Minibinder substitutions against a bacterial RsbU N-terminal domain protein

Target, a phosphoserine phosphatase RsbU N-terminal domain-containing protein: MEKTGLCYEYVDLLRDYLESPEELDLYNASLLGKEFIRKGIGPEDIIEMHYKSIRKIFEEICPADEKDAFLKSFRILLEVMMAYGMAYKHYLDSVVPGSGR

Starting binder, 65 residues: MEELLELAKEFAKDIKETKRKIAKALSSGSSSEAESEAKKFVKKRKKFKDDAQKLHDEEVKEMDN

Predicted complex (target, then binder):
């Protein structure tokens, strides 16, 4: 998987969310989830990317409570995974014979 | 924290299993089986959302103390 640009986008999104959680961040997470499925990135790769991104950010910010920061960051992962699942459901609708007859 | 990660891993498995089952159903020409698996996936996605939100809320409450 070639994920250099998407990895930077994921790190930036997580950093922005941890500094100032906003609804726009959740919307951007949903857009990123759709990009992951379009680029053929698997759902397990997204989870691994989340871990790597969080460790990089913790080295930069050095949060006083890593458990709290990790828990807050998990909201972004959930939004990405939910959008990924919805995009996959839409794909299934397009390839299932007899759908929408 | 560990439970939230496990939920995400379980949902990732659900996506992969659904993909495999749908591909098999379509290759055998069974559109009704493919549709059944797609409907099961919708329920799994909703369950994932509900479970993840509940656990996240519980973790936040515990941090108040």
């Amino acid at each position: 998987m070639e994920k250099t640009g998407l990895c930077y986008e994921y790190v930036d999104l997580l950093r922005d969310y941890l500094e100032s959680p906003e609804e726009l961040d959740l919307y951007n997470a949903s857009l990123l989830g759709k990009e992951f499925i379009r680029k053929g990135i698997g759902p397990e790769d997204i989870i691994e990317m989340h871990y790597k991104s969080i460790r990089k950010i913790f080295e930069e910010i050095c949060p006083a409570d890593e458990k709290d920061a990790f828990l807050k960051s998990f909201r972004i992962l959930l939004e990405v995974m939910m959008a990924y699942g919805m995009a996959y459901k839409h794909y299934l609708d397009s390839v299932v014979p007899g759908s929408g007859r | 924290m560990e439970e939230l990660l496990e939920l995400a891993k379980e949902f990732a498995k659900d996506i992969k299993e659904t993909k495999r089952k749908i591909a098999k159903a379509l290759s055998s020409g069974s559109s009704s089986e493919a549709e059944s698996e797609a409907k099961k996936f919708v329920k799994k996605r909703k369950k994932f959302k509900d479970d993840a939100q509940k656990l996240h809320d519980e973790e936040v409450k515990e941090m108040d103390n």

The site was a largely helical surface of the target, comprising Pro43, Glu44, Ile47, Tyr51 and much of the stretch from Lys67 to Val95, followed by the Val96–Ser99 loop. All structures were predicted, and every effect on binding was computed from them rather than measured. The two-helix starting binder, which served as the first lead, could not be placed on the target with confidence.

Candidate 1. The S31M/E59M variant was built from the starting binder and was predicted to bind neither more strongly nor more weakly. Both substitutions put flexible, nonpolar side chains on helix 2, where Met31 met target Val96 and Met59 met target Leu71. These contacts brought no overall gain, and the lead stayed unchanged.

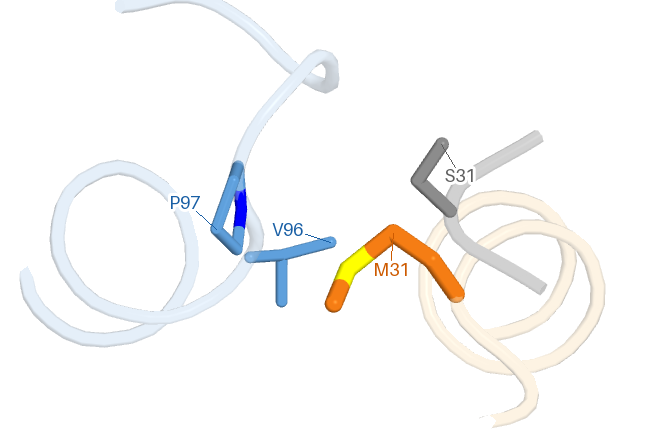
S31M beside target Val96 and Pro97, with the old side chain in gray, the new one in orange and target residues in blue. Only one of the repeated predictions is pictured each time, with dashes for its possible hydrogen bonds; the description keeps to bonds found in a majority of the models.

Candidate 2. With F11L/R45K/E59D, predicted binding went down relative to the current lead. The substitutions removed an aromatic ring from helix 1 and shortened two charged side chains on helix 2. Neither binder had a reliable placement, so no contact could explain the decline.

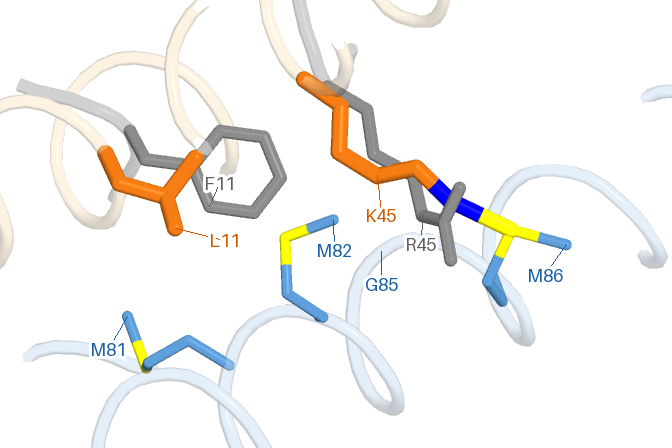
R45K and F11L with target Met81, Met82, Gly85 and Met86.

Candidate 3. Carrying S31T/E59R, the modelled complex appeared about as stable as that of the current lead. Adding a methyl group at position 31 and reversing the charge at 59, both on helix 2, left the binding mode unresolved. Neither substitution was kept.

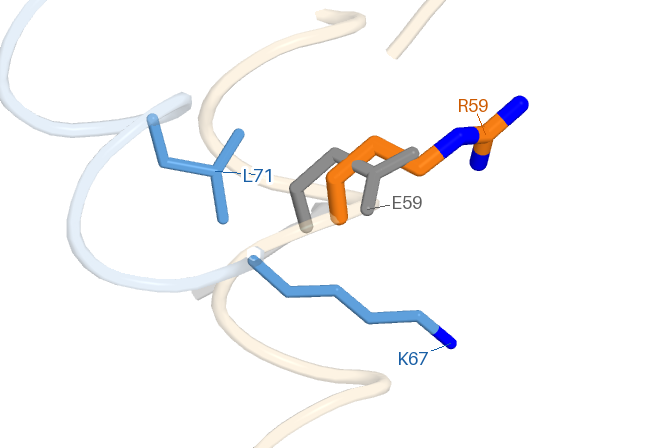
E59R with target Lys67 and Leu71.

Candidate 4. A12Y/S31D/K49F seemed, in the prediction, to hurt binding. It added an aromatic ring to each helix and a negative charge at position 31. The extra bulk did not settle the binder on the target, and the cause of the decline remained unclear.

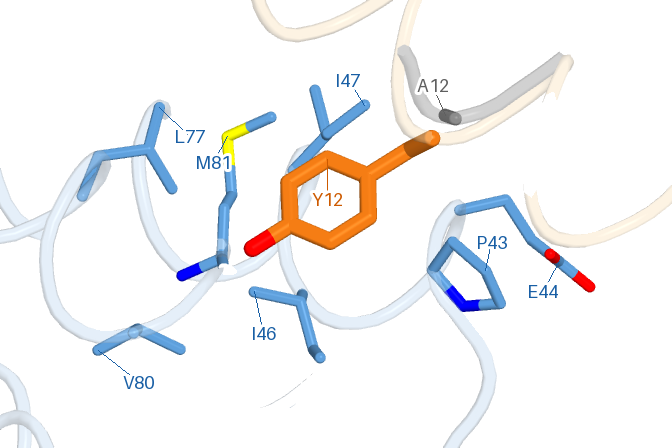
A12Y among target residues including Pro43, Glu44, Ile47 and Met81.

Candidate 5. L5Q/I15T/F48L weakened predicted binding. Two hydrophobic residues on helix 1 became polar, and helix 2 lost a ring. Having less nonpolar surface to bury may have mattered, but there was no dependable pose against which to check this.

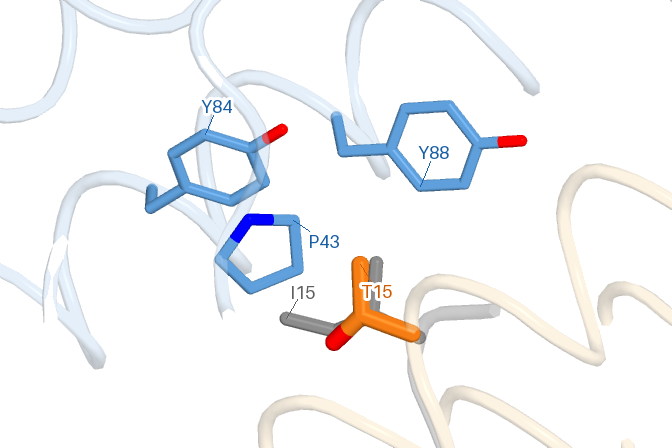
I15T with target Pro43, Tyr84 and Tyr88.

Candidate 6. The K19F/V42F/E59I variant, again built from the starting binder, was the weaker predicted binder of the two. It placed large hydrophobic side chains on both helices, yet its position on the target stayed uncertain. Added hydrophobicity was evidently not enough at these positions.

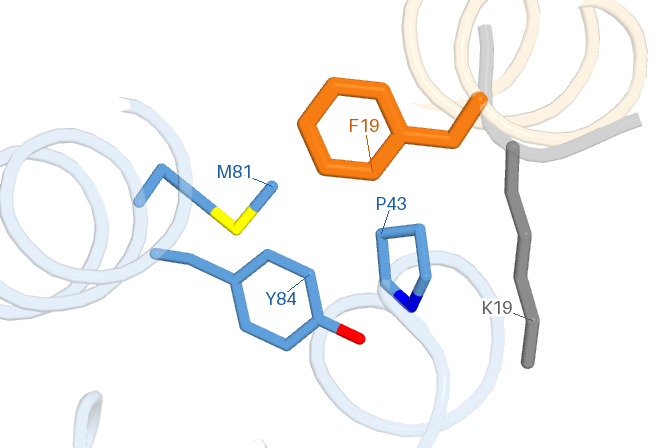
K19F with target Pro43, Met81 and Tyr84, the old binder overlaid on the new pose.

Candidate 7. With A8I/V42D, predicted binding rose sharply, and this became the current lead. The binder now had a defined pose. On helix 1, Ile8 nestled against target Ile47, Leu77, Leu78 and Met81, a nonpolar cluster that a branched side chain could plausibly fill better than alanine. On helix 2, Asp42 lay against target Lys89, offering a complementary charge that valine lacked. The share owed to each substitution was unknown.

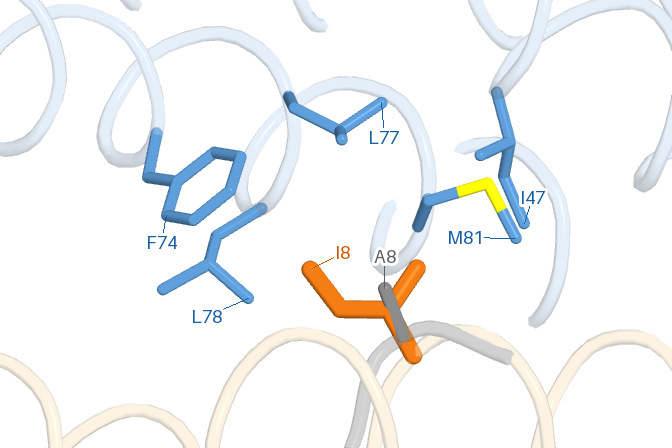
A8I with target Ile47, Phe74, Leu77, Leu78 and Met81.

Candidate 8. Carrying E35D/A38S/H56A, all on helix 2, the modelled complex appeared far less stable than that of the current lead. His56 had rested on target Leu71, Arg75 and Leu78 and hydrogen-bonded to the Leu71 backbone, whereas Ala56 only grazed Arg75. Asp35 exchanged contact with target Gly98 for a hydrogen bond to the Ser99 backbone, and Ser38 stayed on target Leu92. The space vacated at 56 was a likely contributor.

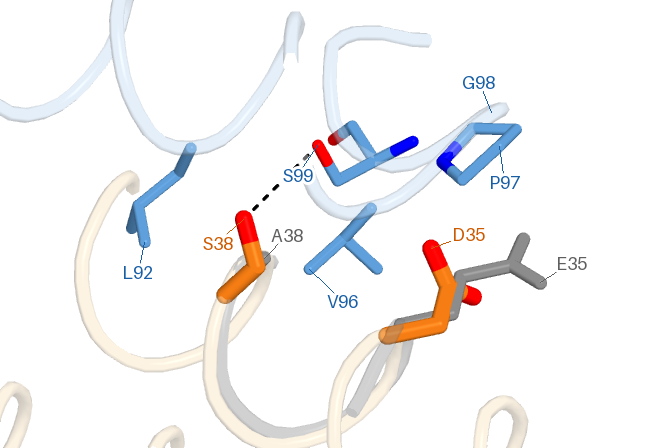
E35D and A38S with target Leu92 and the Val96–Ser99 loop.

Candidate 9. L4M/V60A seemed to hurt predicted binding badly. On helix 1, Leu4 had bridged target Phe74 and Leu78, but Met4 kept only Phe74. On helix 2, Ala60 lost the hold that valine had on target Leu71. Binder His56 also lost its hydrogen bond, suggesting that this end of the interface had loosened.

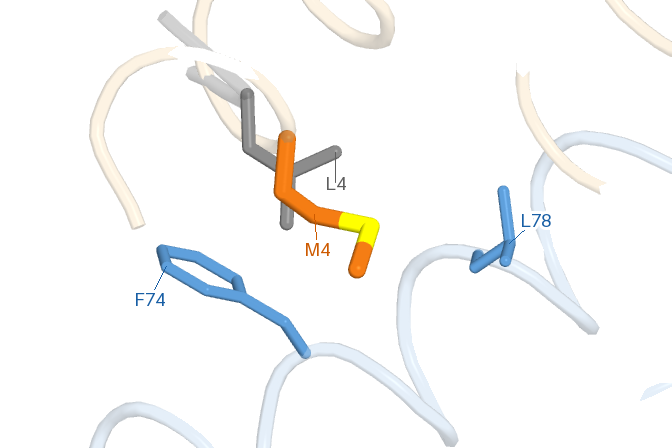
L4M with target Phe74 and Leu78.

Candidate 10. L5M/R45L/E59F weakened predicted binding. Met5 added target Phe74 to the existing Tyr51 contact, Leu45 added target Lys89 to Gly85 and Met86, and Phe59 stayed on target Leu71. Binder Asp42 even formed a salt bridge with Lys89. However, binder Ile8, Ile22 and Ala38 lost target Met81, Val96 and Leu92, respectively, so local gains may have come at the expense of the wider fit.

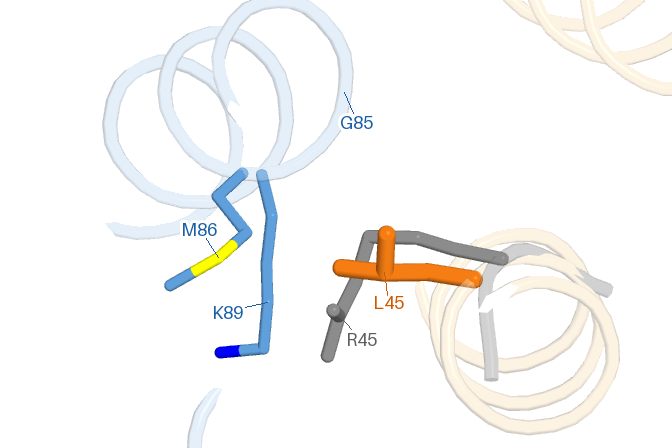
R45L with target Gly85, Met86 and Lys89.

Candidate 11. The F11Y/I15L/F48M variant was built from the current lead and was predicted to be much the weaker binder. Tyr11 kept target Met81 but lost Gly85, while Met48 shifted from Met81 to target Leu78. Leu15 added target Tyr88 to Pro43 and Tyr84, but binder Thr18 lost its Tyr88 contact and the Lys19 backbone its hydrogen bond there. The middle of the interface seemed sensitive to even conservative changes of shape.

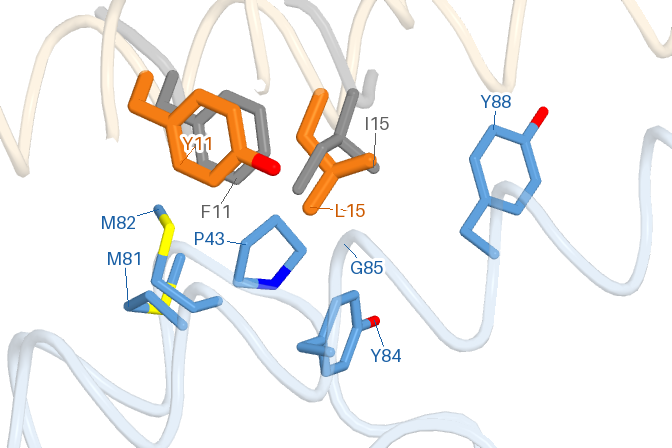
I15L and F11Y with target Pro43, Met81, Tyr84, Gly85 and Tyr88.

Candidate 12. With L4M/L5Y/K49Y, predicted binding went down. Tyr49 kept lysine's contact with target Met82 and added hydrogen bonds to the backbone of Met82 and Met86. On helix 1, Met4 again lost target Leu78, and Tyr5 moved from target Tyr51 to Ile47 and Phe74. Binder Ile8 also lost target Met81. The new hydrogen bonds apparently did not make up for the disturbed packing.

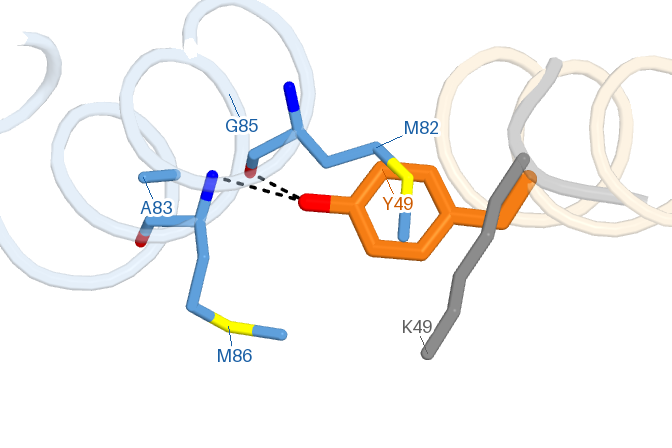
K49Y with target Met82, Ala83, Gly85 and Met86.

Candidate 13. Carrying I22A/A52L, the modelled complex appeared far less stable. Ile22 on helix 1 had covered target Leu92 and Val96, while alanine scarcely reached Leu92. Leu52 on helix 2 met target Leu78, as alanine had, but binder Leu4 lost Leu78 and Ile8 lost target Met81. A gap at 22, crowding at 52, or both could have been responsible.

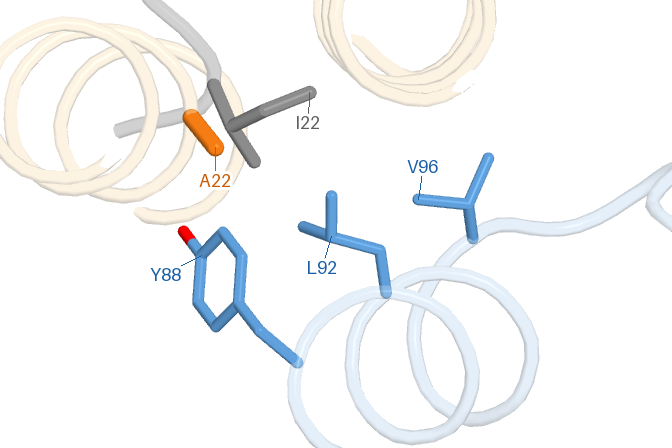
I22A with target Tyr88, Leu92 and Val96.

Candidate 14. F48V/V60W/M63I, all on helix 2, seemed very damaging to predicted binding. Val48 lost the ring's contact with target Met81 and only brushed Met82. Ile63 made glancing contact with target Asp68 and Leu71, where methionine had lain along Lys67 and Asp68. Trp60 reached target Lys72 as well as Leu71, but that apparently could not offset the shorter reach at 48 and 63.

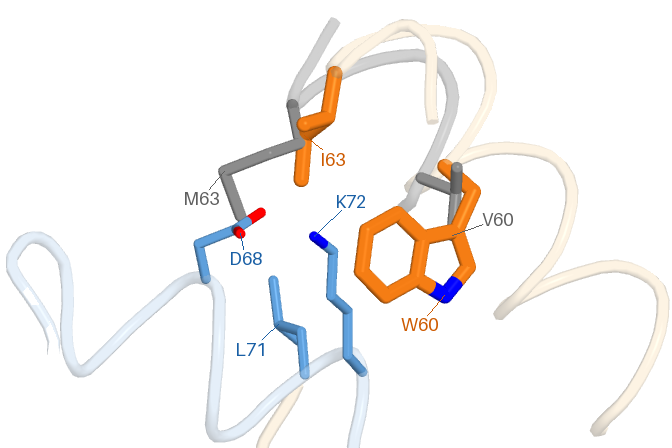
M63I and V60W with target Asp68, Leu71 and Lys72, the old binder overlaid on the new pose.

Candidate 15. K19F/D42V greatly weakened predicted binding. Lys19 had lain against target Tyr88, hydrogen-bonding to it through the binder backbone, and Asp42 had met target Lys89. With both polar residues made hydrophobic, the pose became uncertain again. Binder Ile8 was still present, so it could not secure the complex in this setting, though the loss could not be assigned to either substitution alone.

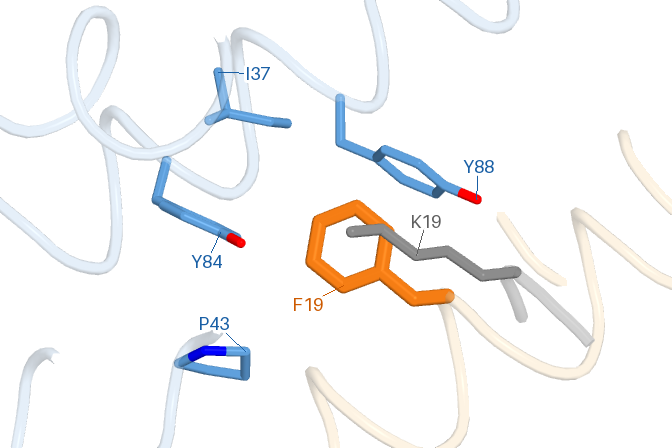
K19F with target Ile37, Pro43, Tyr84 and Tyr88.

Candidate 16. The L26S/R45W/H56A variant, built from the current lead, was a far weaker predicted binder. Position 26 on helix 1 had no lasting target contact before or after. Trp45 spread beyond target Gly85 and Met86 to Met82 and Lys89, but Ala56 gave up all of histidine's contacts, and binder Phe11 lost target Met81. As in candidate 8, the result suggested that position 56 needed a sizeable side chain.

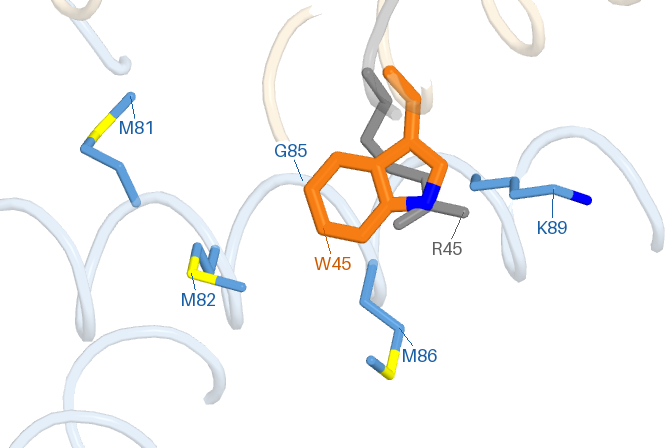
R45W with target Met81, Met82, Gly85, Met86 and Lys89.

Candidate 17. With I22V/E35Q/E59L, predicted binding went up, and this became the current lead. Val22 gave up target Val96 but, unlike alanine earlier, stayed firmly on Leu92. Gln35 moved from target Gly98 to Val96 and hydrogen-bonded to the Pro97 backbone; an amide can donate to a carbonyl, which a charged glutamate cannot. Leu59 offered target Leu71 a nonpolar partner in place of an acid. Any of these could have contributed.

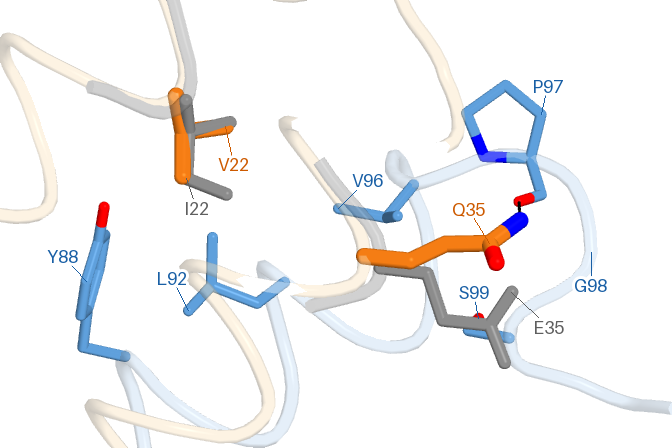
E35Q and I22V with target Tyr88, Leu92 and the Val96–Ser99 loop.

Candidate 18. Carrying L5I/K19D/H56Y, the modelled complex appeared more stable, and all three substitutions were carried forward. Ile5 kept target Phe74 and exchanged Tyr51 for Phe70. Asp19 preserved lysine's contacts with target Tyr88 and added a side-chain hydrogen bond. Tyr56 lay across target Leu71, Arg75 and Leu78, giving up histidine's Phe74 contact and its bond to the Leu71 backbone, which therefore seemed dispensable. Binder Ile15 also gained target Tyr88, and Lys16 gained target Pro43 and Glu44.

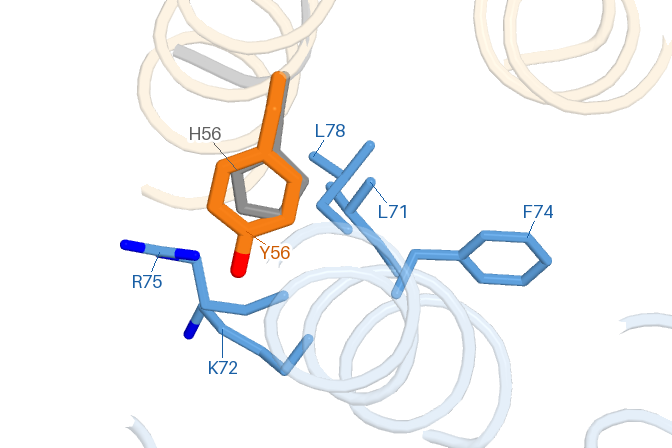
H56Y with target Leu71, Lys72, Phe74, Arg75 and Leu78.

Candidate 19. K49L/Y56H seemed to hurt predicted binding, and the current lead was retained. Leu49 met target Met82 as lysine had. His56 recovered target Phe74 and the Leu71 backbone hydrogen bond but no longer packed against Leu71, and binder Met1 lost Phe74. This was consistent with tyrosine's broader ring being worth more than the hydrogen bond, although K49L may have shared the cost.

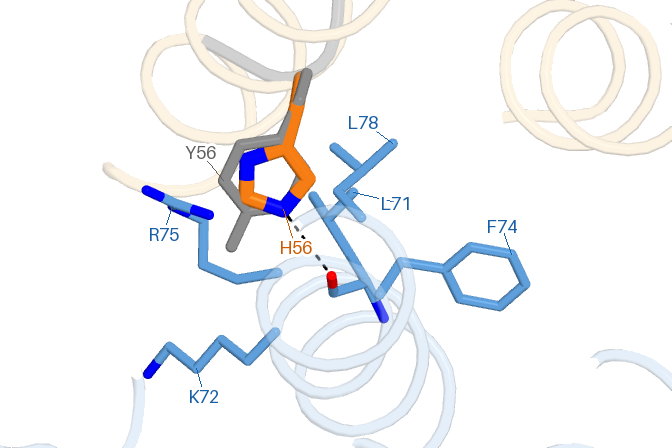
Y56H with target Leu71, Lys72, Phe74, Arg75 and Leu78.

The best design overall was candidate 18, which differed from the start by L5I/A8I/K19D/I22V/E35Q/V42D/H56Y/E59L. It had a confidently modelled interface and far better predicted binding than the starting binder.

Final binder: MEELIELIKEFAKDIKETDRKVAKALSSGSSSEAQSEAKKFDKKRKKFKDDAQKLYDELVKEMDN

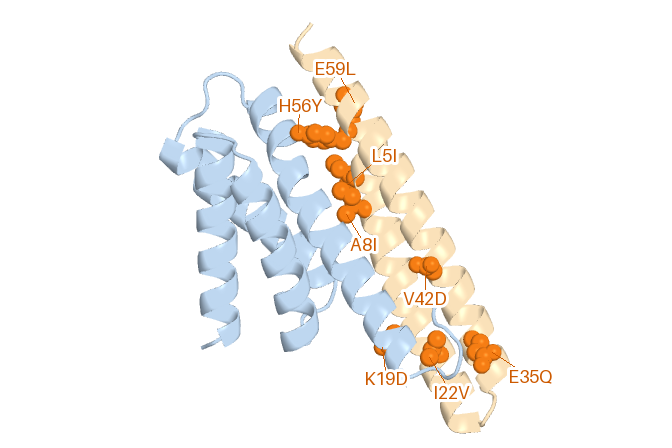
The whole final complex, with the target in pale blue, the binder in pale orange and the side chains that differ from the start as orange spheres.

The predictions favored a long, closely fitted hydrophobic face spanning both binder helices, although substitutions were always tested in groups and individual preferences remained inferences. Branched aliphatic residues at binder positions 4, 5 and 8 covered target Ile47, Phe70, Phe74, Leu77, Leu78 and Met81, with Ile8 at the center. Binder Phe11 and Phe48 flanked target Met81, Ile15 met target Pro43, Tyr84 and Tyr88, and valine at 22 was large enough for target Leu92. Around target Leu71, the favored arrangement was an aromatic ring at binder position 56, supported by Leu59, Val60 and Met63.

Polar residues were favored where they had a specific partner: binder Asp19 at target Tyr88, Asp42 beside target Lys89, and Gln35 at the backbone of target Pro97. Binder Asp64 remained near target Asp68, a possible repulsion that went untested.

The predictions argued against alanine at binder positions 22, 56 and 60, methionine at 4, smaller side chains at 48, and hydrophobic replacements at 19 and 42 together. Leucine or tryptophan at 45 and tyrosine at 49 added local contacts, but only in candidates with weaker predicted binding. New contacts were poor compensation whenever the existing packing around target Leu78 and Met81 was disturbed.